Designing a minibinder against AP complex subunit sigma

The target is AP complex subunit sigma.

Target sequence: MQFMLLFSRQGKLRLQKWYVPLSDKEKKKITRELVQTMLAQKPKMCSFLEWCDLKIVYKRYASLYFCCAIEDQDNELITLEIIHRYVELLDKYFGSVSNSSIVF

Starting binder: MSLEKELERVREKYREETERKAFDAFSRFVQQIERVIAKNGGISSPEFRRLLREFDRELDRQLERIRRDLERERREIERRNQ

The two are predicted to dock like this:
Amino acid sequence: MQFMLLFSRQGKLRLQKWYVPLSDKEKKKITRELVQTMLAQKPKMCSFLEWCDLKIVYKRYASLYFCCAIEDQDNELITLEIIHRYVELLDKYFGSVSNSSIVF
Amino acid sequence: MSLEKELERVREKYREETERKAFDAFSRFVQQIERVIAKNGGISSPEFRRLLREFDRELDRQLERIRRDLERERREIERRNQ
Repeated sequence: MQFMLLFSRQGKLRLQKWYVPLSDKEKKKITRELVQTMLAQKPKMCSFLEWCDLKIVYKRYASLYFCCAIEDQDNELITLEIIHRYVELLDKYFGSVSNSSIVF
Repeated sequence: MSLEKELERVREKYREETERKAFDAFSRFVQQIERVIAKNGGISSPEFRRLLREFDRELDRQLERIRRDLERERREIERRNQ
């Protein structure tokens, strides 16, 4: 696992986590290019993508993309399963939260 | 400020906290999973299933806490506007 990004459909980076030592300049470049590449694709709920010698696993939920960059030895299906569990738990407690509403 | 605007501000605050808490929990869980997979076999292993249950439980606790805090703040705002 090299990094994780959470970003909106408009391309706004919400959260980032880096597991590799990179400069801030390199992180910003990777983020900009990857987000642009992912937003240019046909909308899918989840998929795999090869980008700059990285395997990208991502899932869209409502207005957000959750994106993980993994290495060749990492298992894409395990990564996707983890993302699925994350999304399921969010839906359990905040069902319509990702649709910009908390109902009370 | 209107009641509706106050409630919308609270929703956004807790949406942001929810995203951060869930992301942090996921980040920690991913690190644990990578260690387990390096030592054991695949997604069918009892160890992987145990880690999934721990992740589910930890995230449940954090999300429920956020939901309770949101409800408490919502009731306080409504009480002040009576």

All structures and binding effects described here are computed, not measured.

1. What does R15L+L63M do to predicted binding? It impairs it. The variant replaces a charged arginine in the binder's first helix with leucine, and a leucine in its second helix with the more flexible methionine. Neither it nor the starting binder can be placed reliably on the target, so contacts cannot explain the difference. The starting binder remains the working design.

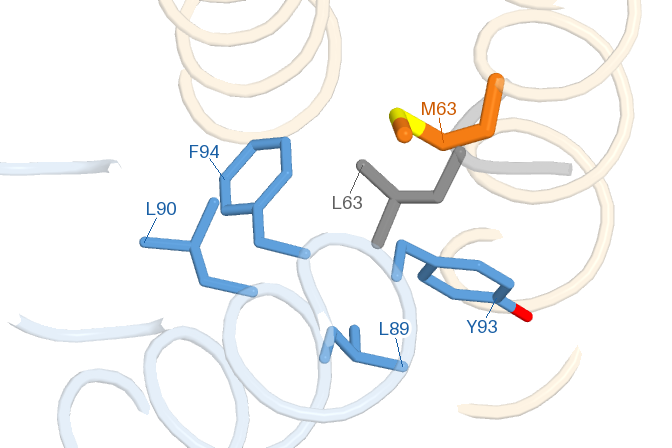
L63M is shown with the old side chain in gray, the new one in orange, and target L89, L90, Y93 and F94 in blue. These views use one predicted model apiece and draw its polar contacts as dashes; only those that persist from model to model count as bonds in the text.

2. Is E34Q+L63M predicted to strengthen or weaken binding? To strengthen it. The binder now takes a defined position, with M63 in helix 2 resting against target Y93 and Q34 in helix 1 just grazing target M1. Methionine fits well against aromatic rings, and removing a negative charge may also help, but neither mutation is tested alone. Both enter the working design.

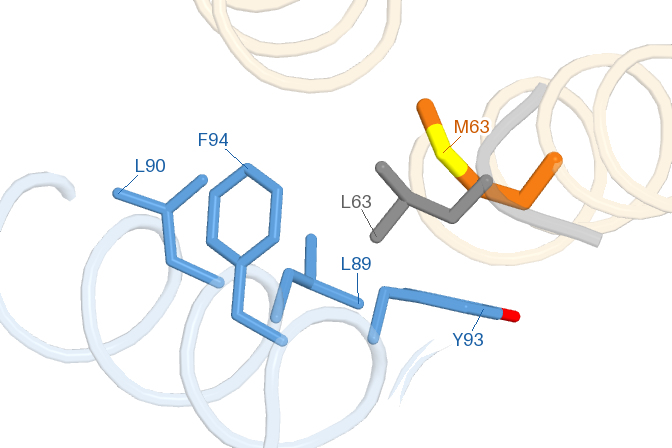
L63M appears beside target L89, L90, Y93 and F94.

3. Is F23I predicted to bind better than, worse than or the same as the working design? Far worse. Binder F23, in helix 1, sits among target M4, L6, L15, Q16, K17, F66 and Y86. With isoleucine there, the binder has no dependable placement. A shorter, branched side chain probably cannot fill this largely nonpolar pocket as the flat ring does, and F23 stays.

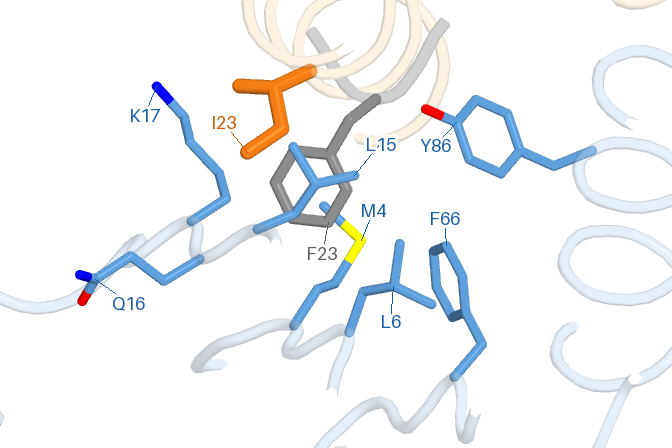
F23I is shown among target M4, L6, L15, Q16, K17, F66 and Y86.

4. Is E19D+S27V expected to make the binder stickier? No, less sticky, so neither mutation is kept. In helix 1, binder E19 forms a salt bridge with target R14 and touches target F94, while binder S27 lies against target K17 and makes a backbone hydrogen bond to target Y19. The variant's position is uncertain. The shorter acid, the branched valine or their combination could be responsible.

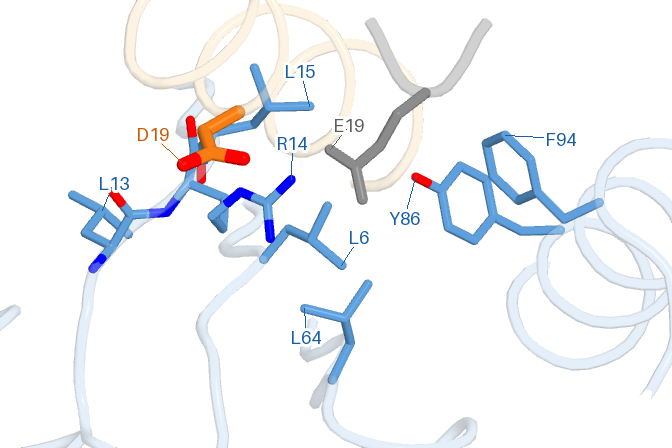
E19D, laid onto the earlier design's pose, is shown near target R14, Y86 and F94.

5. How does E19L+F23L+F48Y affect predicted binding? It impairs it, and the working design stands. The binder gives up the acid that pairs with target R14 and the ring that lies against target F66 and Y86. It also adds a hydroxyl to its F48, which meets target E81 from helix 2. No clear binding arrangement emerges, and the loss cannot be assigned to any one mutation.

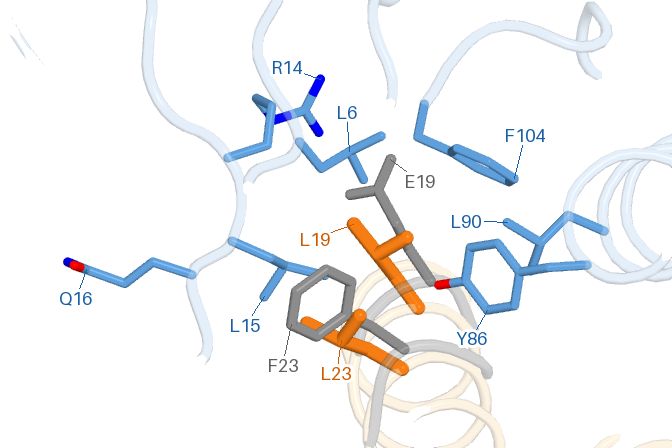
F23L and E19L are shown with target L6, R14, L15, Q16 and Y86.

6. Is E19D+I37V predicted to strengthen or weaken binding? Neither; it stays about the same. Binder D19 still touches target F94 but lacks the salt bridge to target R14, while V37 in helix 1 meets target I78 as isoleucine does. New contacts elsewhere, including binder F26 with target I83, may compensate. The salt bridge appears dispensable in this setting, but the variant is not adopted.

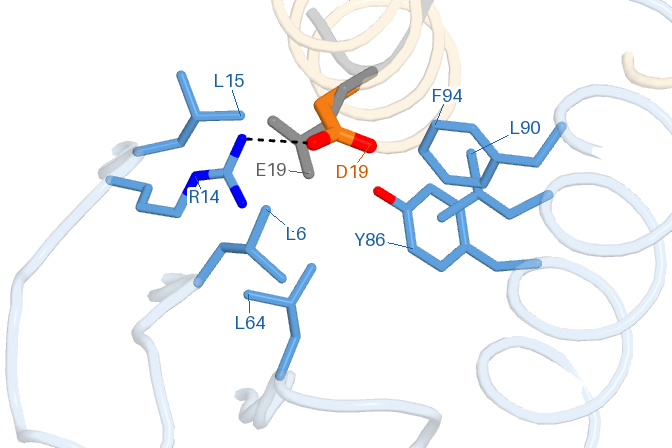
E19D appears with target L6, R14, L64, Y86 and F94.

7. Is the computed binding of F23M+L70Y better, worse or unchanged? Worse. In the working design, F23 occupies the pocket by target F66 and Y86, and L70 in helix 2 touches target F104. The variant has no settled position and is set aside. Methionine may be a poor substitute for the ring, although the bulkier tyrosine could also contribute.

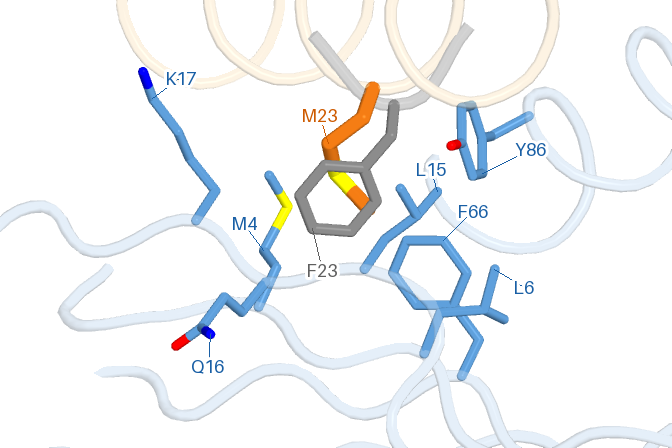
F23M is shown with target M4, L6, L15, F66 and Y86.

8. Is F23V+R67M expected to make the binder stickier? No, less sticky. Binder R67, in helix 2, has no lasting target contact to lose, whereas valine is much smaller than the pocket-filling F23. An underfilled pocket is the likelier cause, though the mutations come together and the modelled complex is too uncertain to confirm it. Neither is carried forward.

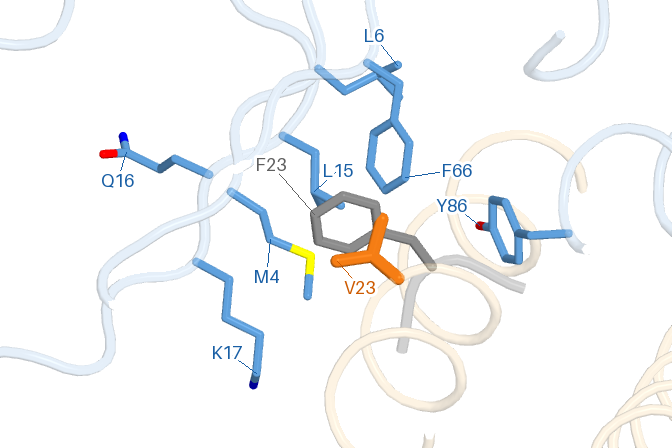
F23V appears among target M4, L6, L15, F66 and Y86.

9. What does R11K+E19W+R67I do to predicted binding? Very little. Binder W19 trades the salt bridge with target R14 for wider nonpolar packing against target L6, L64, L90 and F94. At previously unengaged binder positions, K11 in helix 1 reaches target V103 and F104, and I67 brushes target S96. Binder L70, however, leaves target F104. Gains and losses may cancel, and the working design is unchanged.

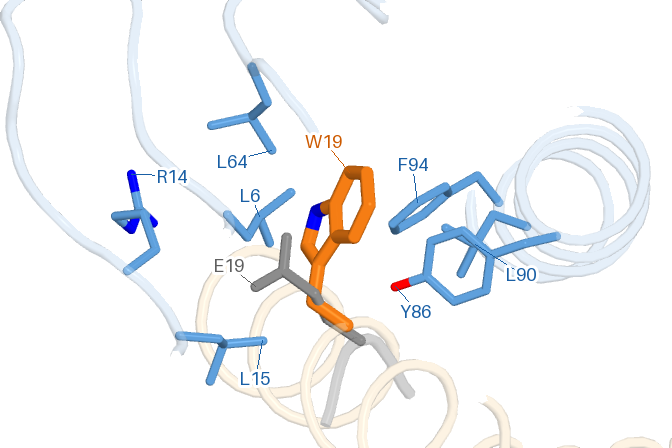
E19W is shown with target L6, R14, L64, L90 and F94.

10. Is F23Q predicted to strengthen or weaken binding? To weaken it greatly. Glutamine puts a polar amide where the binder's ring meets target M4, L6, L15, F66 and Y86, and no convincing complex remains. Since the aliphatic replacements also fare poorly, the pocket probably favors aromatic size and shape as well as nonpolar character. F23 is retained.

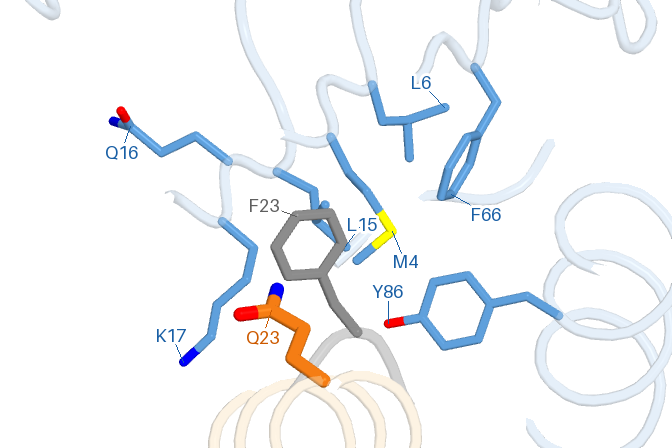
F23Q is shown among target M4, L6, L15, F66 and Y86.

11. Is T18M+F55L+E71L predicted to bind better than, worse than or the same as the working design? Better. In helix 1, T18 touches only target F94, whereas the longer M18 also reaches target Y93 and F104. In helix 2, F55L gives up contact with target L89, and position 71 stays unengaged. Binder R67 and R74 also pick up target V103. Fuller coverage of the aromatic patch is a plausible explanation, though M18 is not tested alone. All three mutations are kept.

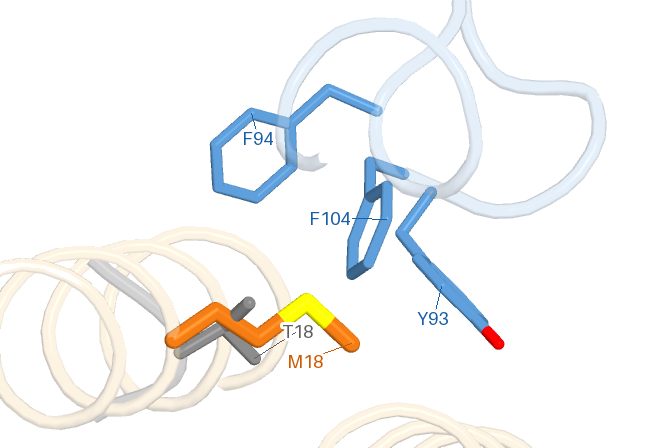
T18M appears beside target Y93, F94 and F104.

12. Is Q31D expected to make the binder stickier? No, less sticky. Binder Q31, in helix 1, lies against target Y19, whereas aspartate forms a salt bridge with target K17. Binder R67 and R74 also lose their hold on target V103. The new charge pair apparently does not repay the lost contacts, perhaps because charged groups must shed water to meet. Q31 stays.

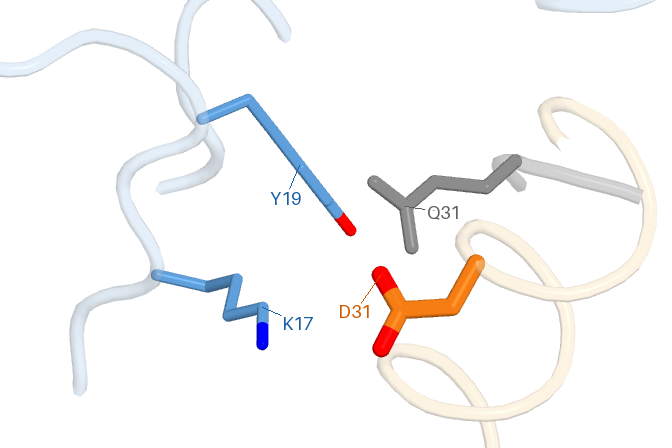
Q31D is shown with target K17 and Y19.

13. How does E19Q+R49V affect predicted binding? It impairs it severely, and both mutations are discarded. Binder E19 pairs with target R14, makes a backbone hydrogen bond to target Y86 and touches target F94, while R49 in helix 2 has no regular partner. The variant cannot be placed with any certainty. Losing the salt bridge seems an incomplete explanation, since variants 6 and 9 tolerate that.

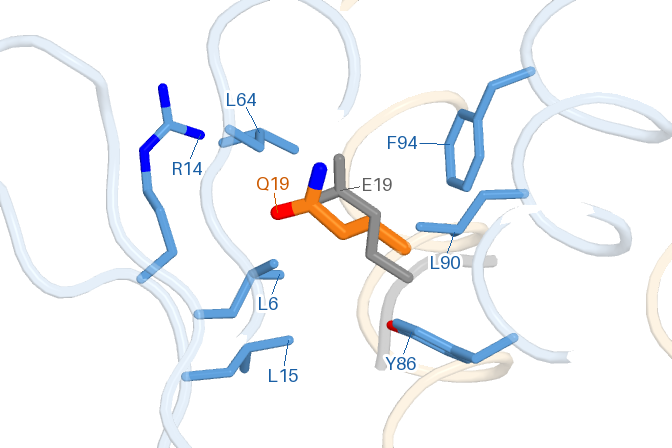
E19Q appears with target R14, Y86, L90 and F94.

14. Is S27V+R49E predicted to strengthen or weaken binding? Neither to any clear degree. Binder V27 keeps target K17 and adds target M4, but lacks the hydrogen bond to target Y19. Binder E49 gains a salt bridge with target R85. Nearby packing rearranges, with binder F26 gaining target M4 and C68 while binder F23 loses target F66. The exchanges seem to balance, and the working design stands.

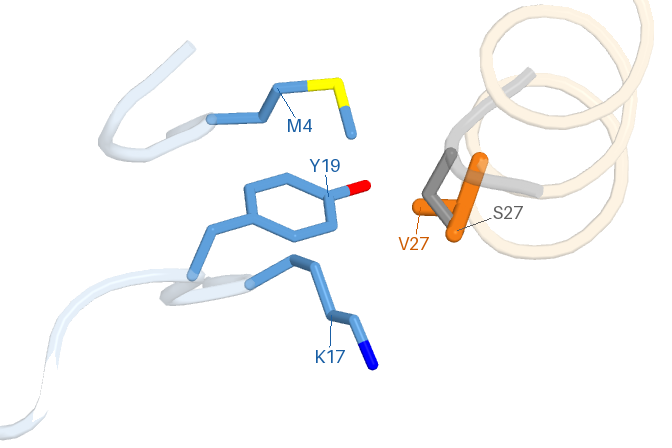
S27V is shown beside target M4, K17 and Y19.

15. Is the computed binding of L70M better, worse or unchanged? Better, so it joins the working design. Both side chains meet target F104 from helix 2. Elsewhere, binder E64 gains a hydrogen bond to target Y93, while binder R67 and R74 release target V103. Flexible methionine may let the helix settle more comfortably, but the contacts do not clearly explain the gain.

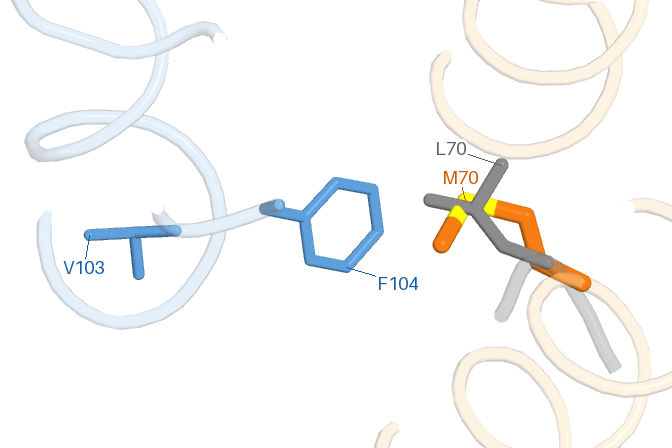
L70M appears next to target V103 and F104.

16. Is E19K+E64Y expected to make the binder stickier? No, less sticky. Binder E19 engages target R14, Y86 and L90, whereas K19 turns to target F94, F104 and the backbone of V103. In helix 2, E64Y removes the hydrogen bond to target Y93. The binder shifts, and its F23 loses target F66. Lysine may be unwelcome near the positive target R14, though either mutation could contribute. Neither is kept.

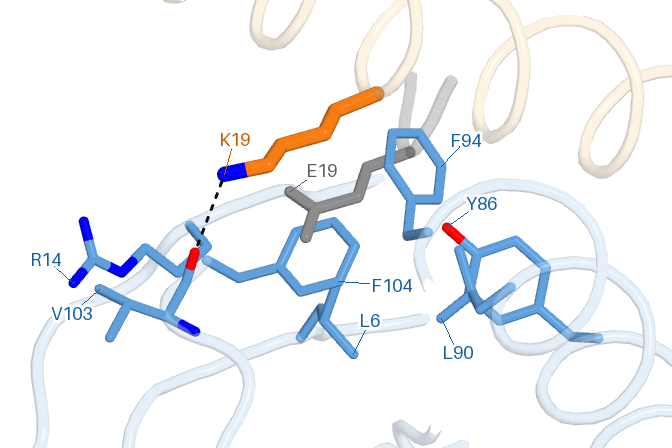
E19K is shown with target R14, Y86, F94, V103 and F104.

17. What does Q34L do to predicted binding? It impairs it, so Q34 stays. The binder's glutamine only skims target M1 and D74, while leucine rests more fully against M1. However, binder F29, F48 and M63 lose target I82, I78 and L89, respectively, and binder R15 approaches the like-charged target R14. The local gain seems to come at the expense of the wider fit.

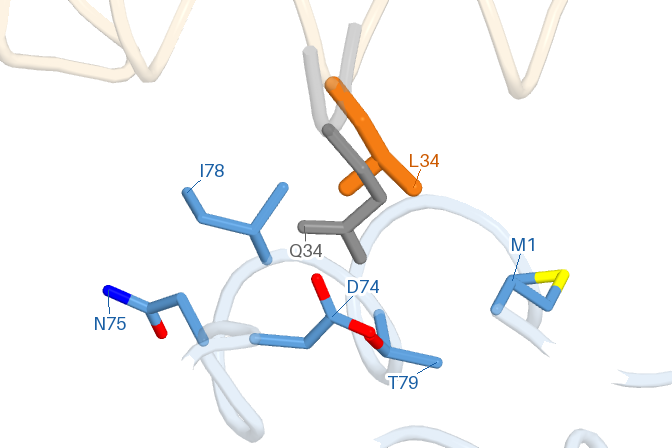
Q34L appears with target M1, D74, N75, I78 and T79.

18. Is S45R+R67L predicted to strengthen or weaken binding? To strengthen it, and both helix 2 mutations are kept. Binder R67 touches target F104, whereas L67 lies against target Y93, S96 and V97. Position 45 has no persistent contact before or after. Binder M18 gains target V97 and binder E19 gains target L6 and L64, although binder E64 loses its hydrogen bond to target Y93. Leucine's nonpolar packing is a plausible cause, but its effect is not separated from that of S45R.

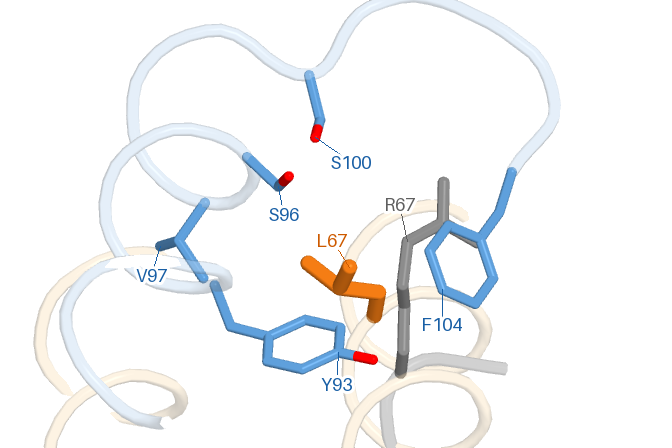
R67L is shown with target Y93, S96, V97, S100 and F104.

Variant 18 is the best design overall and is predicted to bind far better than the starting binder, with a confidently modelled interface. It carries T18M+E34Q+S45R+F55L+L63M+R67L+L70M+E71L.

Final binder: MSLEKELERVREKYREEMERKAFDAFSRFVQQIQRVIAKNGGISRPEFRRLLRELDRELDRQMERILRDMLRERREIERRNQ

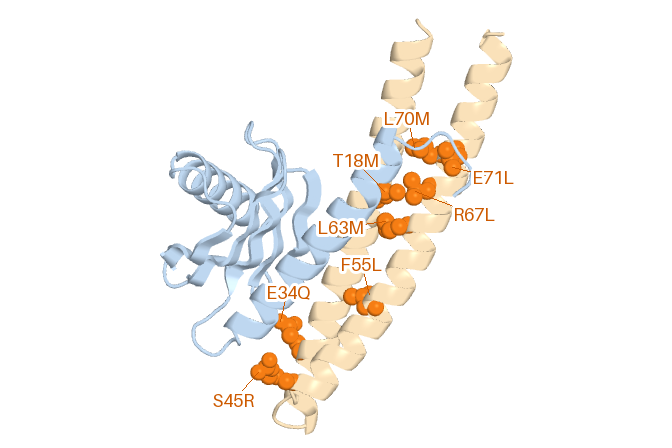
The whole final complex is shown with the target in pale blue, the binder in pale orange, and side chains that differ from the start as orange spheres.

The predictions most clearly favor phenylalanine at binder position 23, in the pocket lined by target M4, L6, L15, F66 and Y86. Binder F26, F29 and F48 extend the aromatic packing around target I82. The best design also covers the target surface formed by L89, Y93, F94 and V97, using methionine at binder positions 18, 63 and 70 and leucine at 67. Of these four, only M70 shows its benefit in isolation.

Around this core, the favored design pairs charges: binder E16 and E19 with target R14, binder R49 with target E81, binder D56 with target R85, and binder D60 with target K92. Glutamate is the safest choice at binder position 19, although aspartate and tryptophan are tolerated in some combinations. Glutamine is favored over aspartate at 31 and over leucine at 34.

The predictions argue against aliphatic or polar replacements for binder F23 and, less certainly because other mutations accompany them, against leucine, glutamine or lysine at binder position 19. They also give no reward for an added salt bridge or nonpolar contact at positions 31 and 34 when packing elsewhere is lost.